# Reading a minibinder's interface with a YugN family protein

The starting design is a 75-residue minibinder that meets its target, a YugN family protein from Paenibacillus harenae, through its second and third helices. Every structure and binding outcome described here is computed, and none is measured.

Target sequence: MIIENTGLNGVKSELYHLDESAEKVGFVRWQWEYYRATYDLKLEDRVNGNDYFLRINTRALEGKLESAHAVLVIEAVYIGRATFPHGMEYESPIPQAIMNTATQRIEQLKQLLA

Starting binder sequence: SFPFFFSGELSEEEMEQAVQQLKELLERLRREGYSPQQIQEVFRRILRRMILPPEQLEYLMDFARFLLVEYKENQ

Backbone model:
């Protein structure tokens, strides 16, 4: 599920600042390529035993992700259900409590990037 | 280390083996004090040497991301 109107889309940051800000909120960076990074945060629904991932996609505008001064732009914020060993799933409704927590973490990140 | 370099589509059993080996590798690297970034680099190197259908590679990458997030929570 894409989370719209977060205020994060289009935000630019140097890698070192984005990493530090995202880490303080609880995100883990994943990188497959030199020009794209994803930030992942697990949200647990202990009532139902389901796990959800809040994900942020970024792209390098300047430099490569090996440089702390590479400039990244946030392109998307979305959330999915972790159904391992079957994989990630994005079609299920997201519980309101999980959405509330995701919104709070997004706001924390926005303030750190401001 | 990964015992075999898979080439082509994995069977269900081979996929289960790959998943289990990633888990075990994460546990060893965690005990040896590797950072999340260092573990991710090891996972990336292993996965890049596999020759898999795009769907299976994507699945293993998502599983590696899941493991890294769980590692951070258990620090």
């Amino acid at each position: 599920m894409i989370i719209e109107n977060t205020g994060l889309n289009g935000v630019k940051s140097e890698l070192y600042h984005l990493d530090e800000s995202a880490e303080k909120v609880g995100f883990v960076r994943w990188q497959w390529e030199y020009y794209r990074a994803t930030y992942d945060l697990k949200l647990e629904d202990r009532v139902n035993g389901n796990d959800y991932f809040l994900r942020i996609n970024t792209r390098a505008l300047e430099g490569k992700l090996e440089s702390a001064h590479a400039v990244l732009v946030i392109e998307a914020v979305y959330i999915g259900r972790a159904t391992f060993p079957h994989g990630m799933e994005y079609e299920s409704p997201i519980p309101q409590a999980i959405m509330n927590t995701a919104t709070q973490r997004i706001e924390q990140l926005k303030q750190l990037l401001a | 280390s990964f015992p075999f370099f898979f080439s082509g589509e994995l069977s269900e059993e081979e996929m289960e083996q790959a998943v289990q080996q990633l888990k075990e590798l994460l546990e060893r690297l965690r005990r040896e004090g590797y950072s999340p970034q260092q573990i991710q680099e090891v996972f990336r190197r292993i996965l890049r040497r596999m020759i898999l259908p795009p769907e299976q590679l994507e699945y293993l990458m998502d599983f590696a991301r899941f493991l890294l997030v769980e590692y951070k929570e258990n620090q």

Binder helix 2 lies along the target's R29 to W32, where binder L47, with L57, M61, A64 and L68 from helix 3, surrounds the tryptophans W30 and W32. Helix 3 also crosses the target's strands, forming salt bridges with D40, K42 and R55, and brings aromatic side chains to the target loop around F84.

Each mutant is made from the running best, initially the starting design, and compared with it. All substitutions are in the binder.

## Helix 2 and the target's R29 to W32

Problem: What would you expect if Q40M were applied to the binder?

Solution: Expect stronger predicted binding. Binder Q40 hydrogen-bonds to the backbone of target R29 and Q31 and rests against W30. Methionine gives up those bonds and lies against target W30 and Q31, while binder Q37 takes over the R29 backbone and F43 reaches W30. A nonpolar side chain probably suits the tryptophan better, with a neighbor supplying the polar contact. Q40M is carried forward.

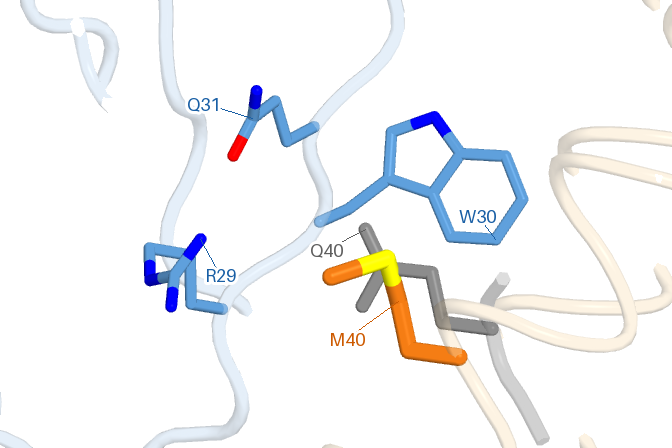
Q40M beside target R29, W30 and Q31, with the old side chain gray, the new one orange and target residues blue. Throughout, dashed lines are the polar contacts of just the one model drawn; the text goes by what most predictions agree on, which may be fewer bonds.

Problem: Is the R44M/R48K mutant worse at binding than the running best?

Solution: Yes, it is predicted to be far worse, with no reliable placement on the target. Both binder arginines lie against target W32 and hydrogen-bond to its backbone, and R44 also bonds to the Q31 backbone. Methionine cannot donate such bonds, whereas lysine can, but this pair alone cannot assign the blame.

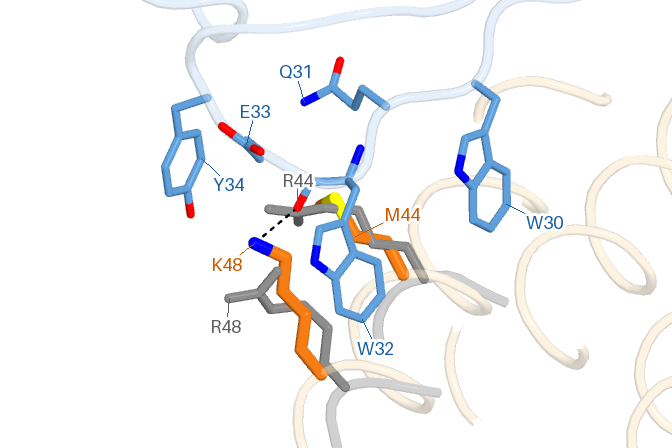
R44M/R48K with target W30, Q31, W32, E33 and Y34.

Problem: What verdict describes the binding consequence of Q37R?

Solution: Decline, as modelled. Binder Q37 hydrogen-bonds to the backbone of target R29. Arginine loses that bond and gains a salt bridge with target D19, but brings its positive charge close to R29. The new bridge apparently does not repay these costs.

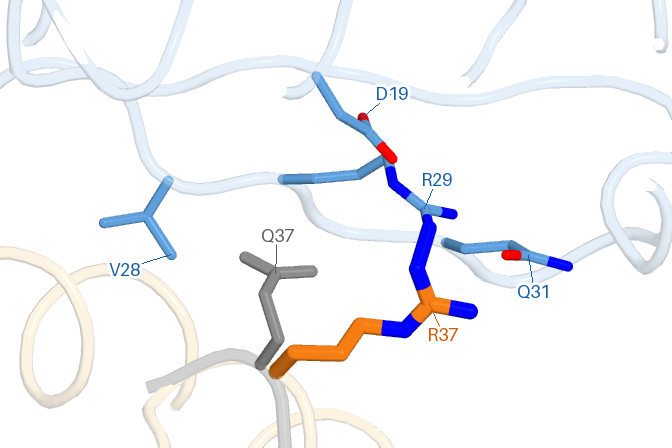
Q37R with target D19, V28, R29 and Q31.

## The target's strands and tryptophans

Problem: What would you expect from F66I?

Solution: Expect much weaker predicted binding, with no dependable bound arrangement. Binder F66, on helix 3, sits against target F53, A82 and F84. Isoleucine is also hydrophobic, but it is shorter and branched, and probably cannot span this patch as a flat ring does.

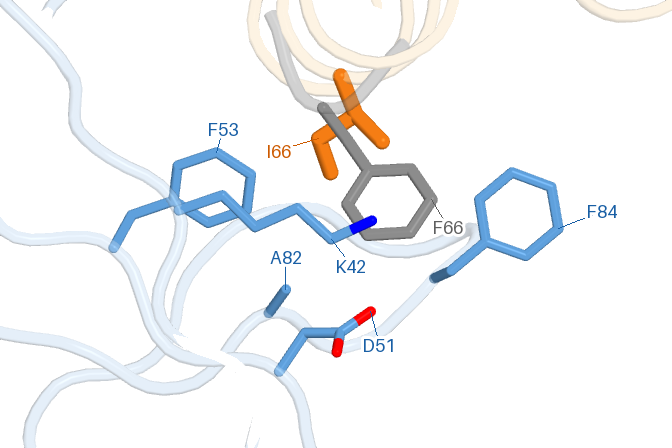
F66I with target K42, D51, F53, A82 and F84.

Problem: Does L47V/K72G bind worse than the running best?

Solution: Yes, far worse in the prediction, which leaves its position uncertain. Binder L47 touches target W30 and W32, while K72 lies along target E23, G26 and V28 and forms a salt bridge with E23. Valine shortens the reach toward the tryptophans, and glycine removes a side chain and tends to loosen a helix. Either could be responsible.

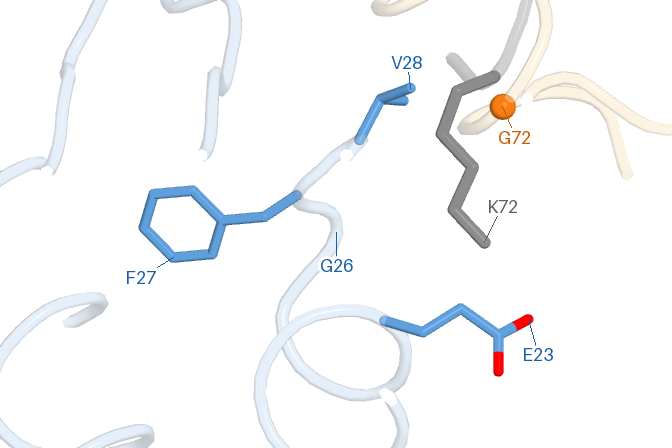
K72G, with the mutant laid onto the earlier design's pose, near target E23, G26, F27 and V28.

Problem: What does L47H/E70R do to binding?

Solution: Decline, and a steep predicted one, with no trustworthy docking. Histidine puts a polar ring where binder L47 meets target W30 and W32. Binder E70 forms a salt bridge with target K42, and arginine would reverse that attraction, although it might favor nearby target D51. The substitutions' separate effects are unknown.

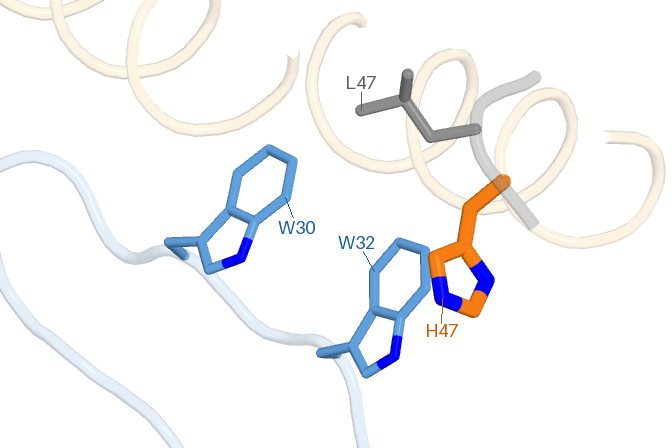
L47H, with the mutant laid onto the earlier design's pose, beside target W30 and W32.

Problem: What would you expect if M40A/F63W were applied?

Solution: Expect weaker computed binding. Binder M40 covers target W30 and Q31, whereas alanine only grazes R29 and W30. At binder position 63, tryptophan keeps phenylalanine's contact with target F84 and adds P85. Lost coverage at position 40 is a plausible cause, but the larger ring may also fit poorly.

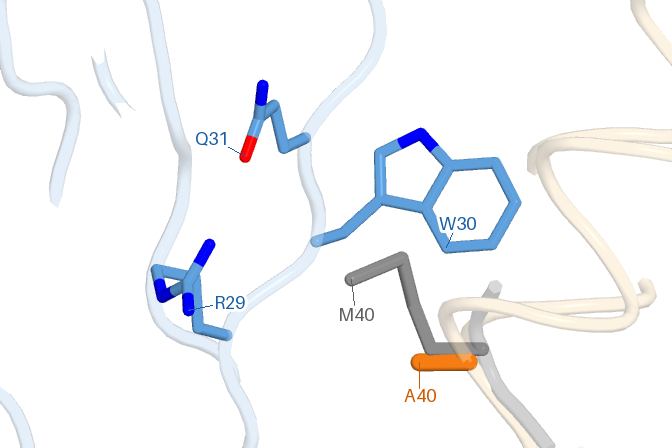
M40A with target R29, W30 and Q31.

## Helix 1 and the edges of the interface

Problem: Is the E32Q mutant worse at binding than the running best?

Solution: Yes, it is modelled as far worse. Neither glutamate nor glutamine at this helix 1 position makes lasting contact with the target. Binder R44 loses its hydrogen bonds to the backbone of target Q31 and W32, but the contacts do not explain how removing a charge elsewhere causes that.

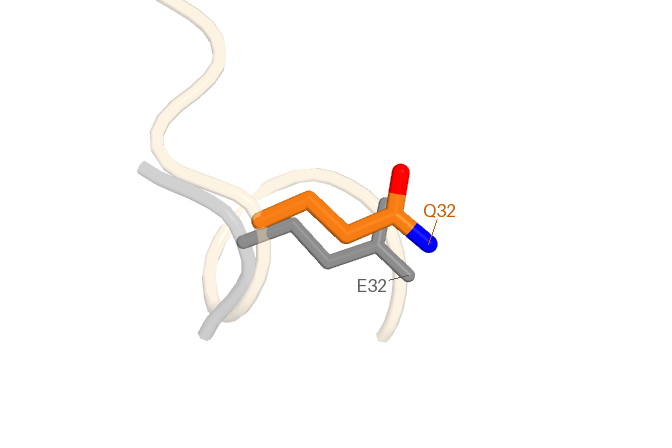
E32Q, with no target residue near enough to be drawn.

Problem: What verdict describes the binding consequence of R28Q/R48K?

Solution: Improvement, by prediction. Binder position 28 stays off the target before and after. K48 retains arginine's contact with target W32 and the hydrogen bond to its backbone, and adds a salt bridge with target E33. That bridge may help, though neither substitution is tested alone. Both are carried forward, and the result suggests that R44M was the trouble in R44M/R48K.

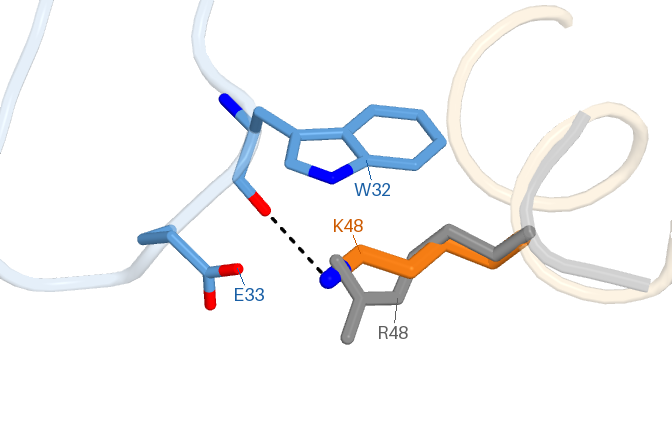
R48K with target W32 and E33.

Problem: What would you expect from Q37R/F63Q?

Solution: Expect much weaker predicted binding. Binder R37 loses glutamine's hydrogen bond to the target R29 backbone and places a like charge beside that residue. Binder Q63 gives up phenylalanine's contact with target F84 and only brushes T83. Q37R alone was milder on an earlier running best, so F63Q probably adds to the loss.

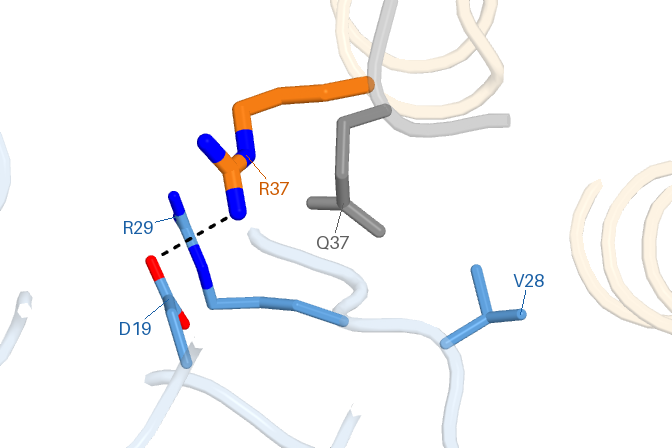
Q37R with target D19, V28 and R29.

Problem: Does Q37H/K72R bind worse than the running best?

Solution: Yes, it is predicted to be worse. Binder H37 hardly reaches target R29 and lacks glutamine's backbone hydrogen bond. Binder R72 still touches target V28, but trades lysine's salt bridge with E23 for a bond to its backbone and leaves G26. Either change could matter, even though position 72 stays positive.

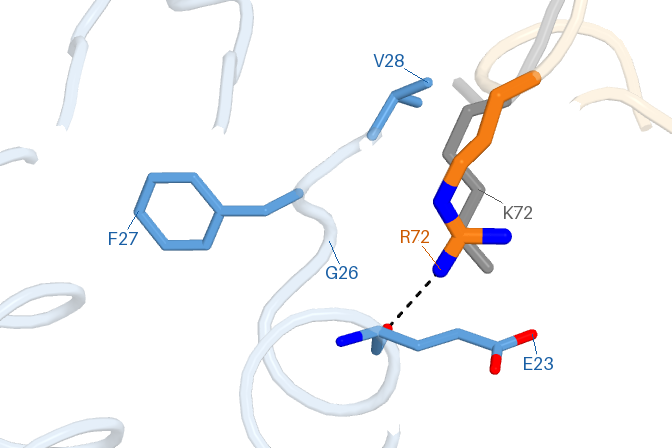
K72R with target E23, G26, F27 and V28.

## The F84 loop and the R29 to W32 stretch

Problem: What does F63Q alone do to binding?

Solution: Decline, computed to be large. Binder F63 rests against target F84, while glutamine finds no lasting partner. Binder Y59 also loses target F84 and G87, and F66's new contacts with G87 and M88 evidently do not compensate. The ring at position 63 probably helps seat helix 3 against this loop.

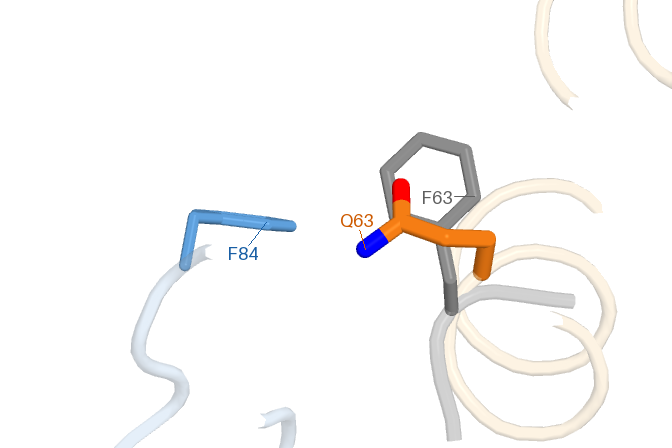
F63Q beside target F84.

Problem: What would you expect if E16V/F63Q were applied?

Solution: Expect much weaker predicted binding. Binder position 16 has no sustained target contact as glutamate or valine. Binder Q63 again loses target F84 and only skims T83. F63Q alone produces a drop of this kind, and E16V offers no evident rescue.

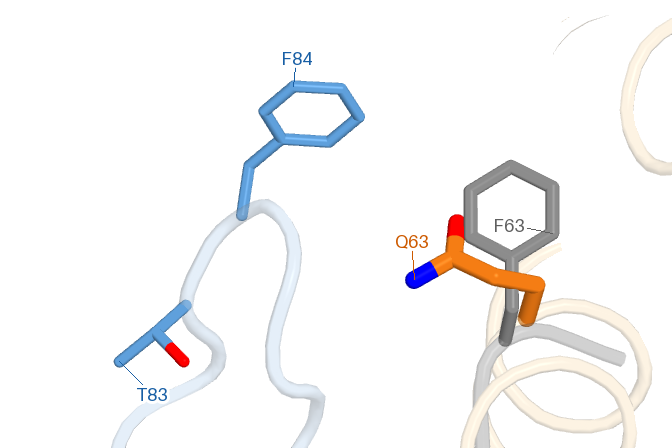
F63Q with target T83 and F84.

Problem: Is the single mutant R44M worse at binding than the running best?

Solution: Yes, far worse as modelled, with no convincing bound position. Binder R44 lies against target W32 and hydrogen-bonds to the backbone of Q31 and W32. Methionine can mimic arginine's nonpolar stem but not its polar tip, so those bonds are the likely loss.

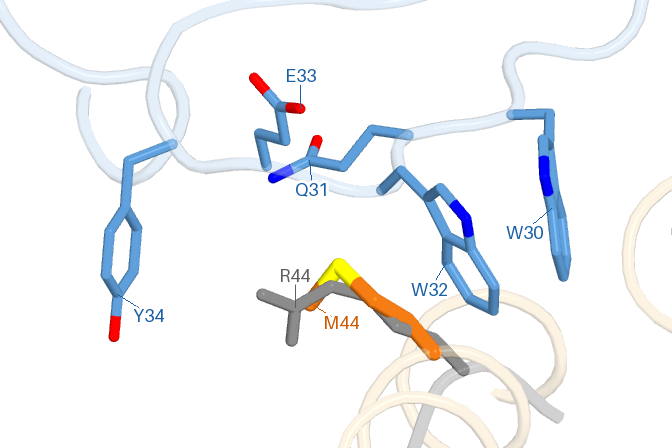
R44M with target W30, Q31, W32, E33 and Y34.

Problem: What verdict describes Q37R now that the running best includes R28Q/R48K?

Solution: Decline, again a prediction. Binder R37 leans on target D19 and forms a salt bridge with it, but loses the R29 backbone bond and sits near R29's positive charge. Neutral glutamine seems better matched to this spot.

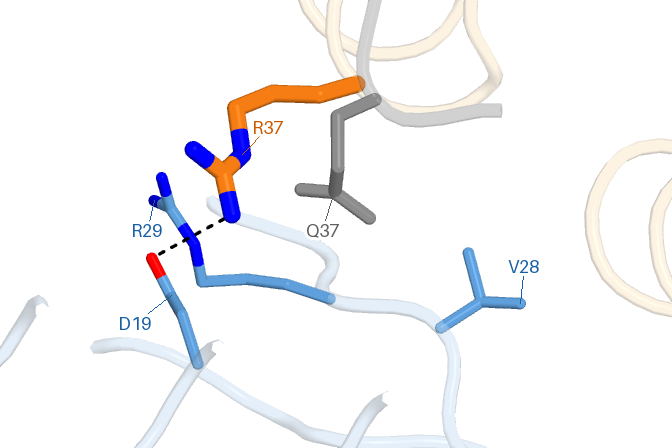
Q37R with target D19, V28 and R29.

Problem: What would you expect from Y59N?

Solution: Expect stronger predicted binding. Binder Y59 spreads over target F84, P85, H86 and G87 and hydrogen-bonds to the P85 backbone. The smaller asparagine keeps that bond and the H86 contact. Helix 1 now joins the interface, with binder E12 against target F84 and P85 and M15 against F84, while binder F66 leaves F84. Removing the bulky ring may let the loop settle between the helices. Y59N is carried forward.

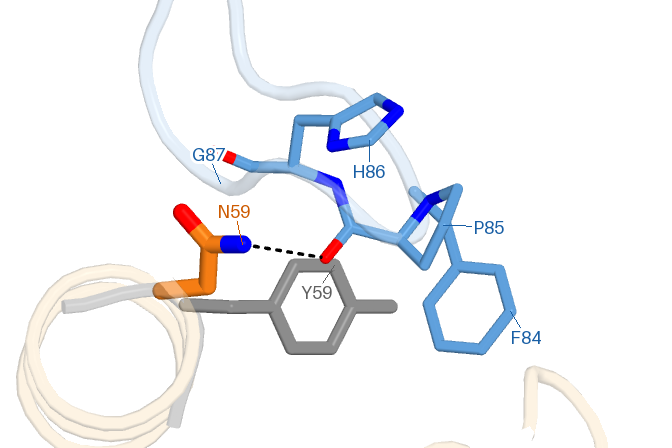
Y59N with target F84, P85, H86 and G87.

Problem: With Y59N in place, does R44M bind worse than the running best?

Solution: Yes, it is computed to be worse, though less severely than before. Binder M44 lies against target Q31 and W32 without arginine's hydrogen bonds to their backbone. The reorganized contacts around target F84 may help hold the complex together, but the polar tip still appears valuable.

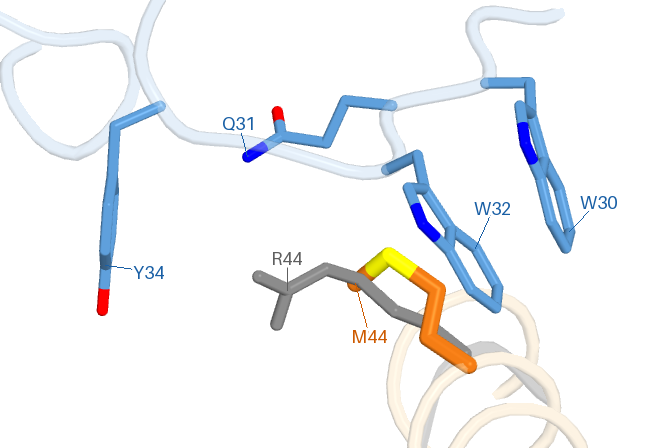
R44M with target W30, Q31, W32 and Y34.

Problem: What does R44M/F63Q do to binding?

Solution: Decline, in the model. Binder M44 keeps contact with target W32 but loses the backbone bonds. Binder F63 now nestles against target T83, F84, P85 and G87, whereas glutamine touches P85 and hydrogen-bonds to the backbone of T83 and H86. Binder E12 and M15 lose target F84, and N59 loses its P85 bond. R44M alone also declines, so the share due to F63Q is unclear.

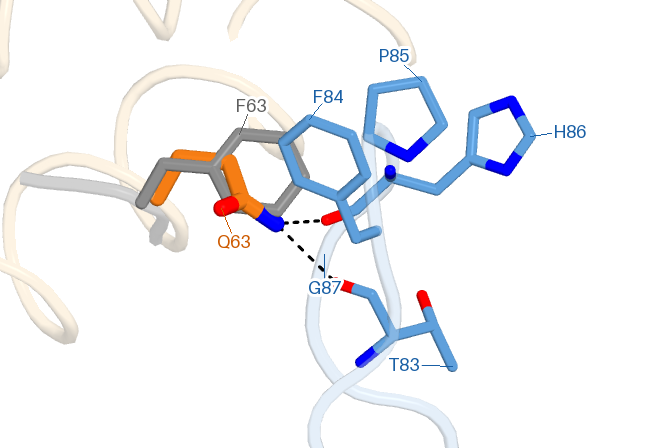
F63Q with target T83, F84, P85, H86 and G87.

Problem: What would you expect if P36V/F66I were applied?

Solution: Expect weaker predicted binding. Binder V36 makes firmer contact with target V28 than proline does. Binder I66 keeps target F53 and M88 but loses phenylalanine's contacts with A82 and G87. Reduced coverage would fit the earlier F66I result, although P36V is never tested alone.

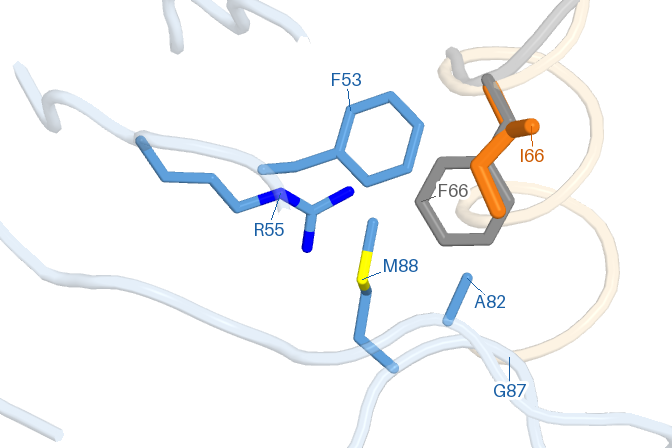
F66I with target F53, R55, A82, G87 and M88.

## What this target wants from a binder

The best design overall is R28Q/Q40M/R48K/Y59N. It is predicted to bind far better than the starting design, and its interface is modelled with confidence.

Final binder sequence: SFPFFFSGELSEEEMEQAVQQLKELLEQLRREGYSPQQIMEVFRRILKRMILPPEQLENLMDFARFLLVEYKENQ

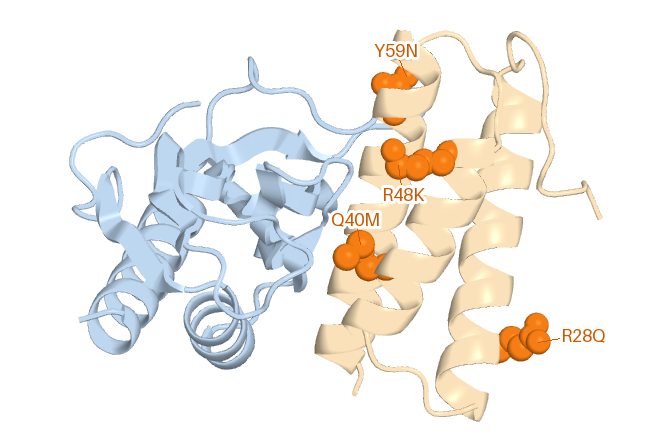
The whole final complex, with the target pale blue, the binder pale orange and side chains that differ from the start as orange spheres.

Around target W30 and W32, the predictions favor nonpolar coverage from binder M40 and L47, supported by F43, L57, M61, A64 and L68. They also favor hydrogen-bond donors for the adjoining target backbone: neutral Q37 for R29, R44 for Q31 and W32, and K48 for W32.

At the target's F84 loop and neighboring F53, they favor phenylalanines at binder positions 63 and 66, with a small polar N59 that bonds to the P85 backbone and seems to leave room for helix 1. Salt bridges from binder D62 to target R55 and binder E70 to target K42 persist, as does binder K72 beside target E23, though none of these positions is tested alone.

The predictions argue against arginine at binder position 37, methionine at 44, glutamine at 63 and isoleucine at 66. Mutants that shrink M40 or replace L47 also fare worse, but only paired substitutions test them. Finally, the predictions favor keeping binder E32, even though it makes no lasting contact with the target.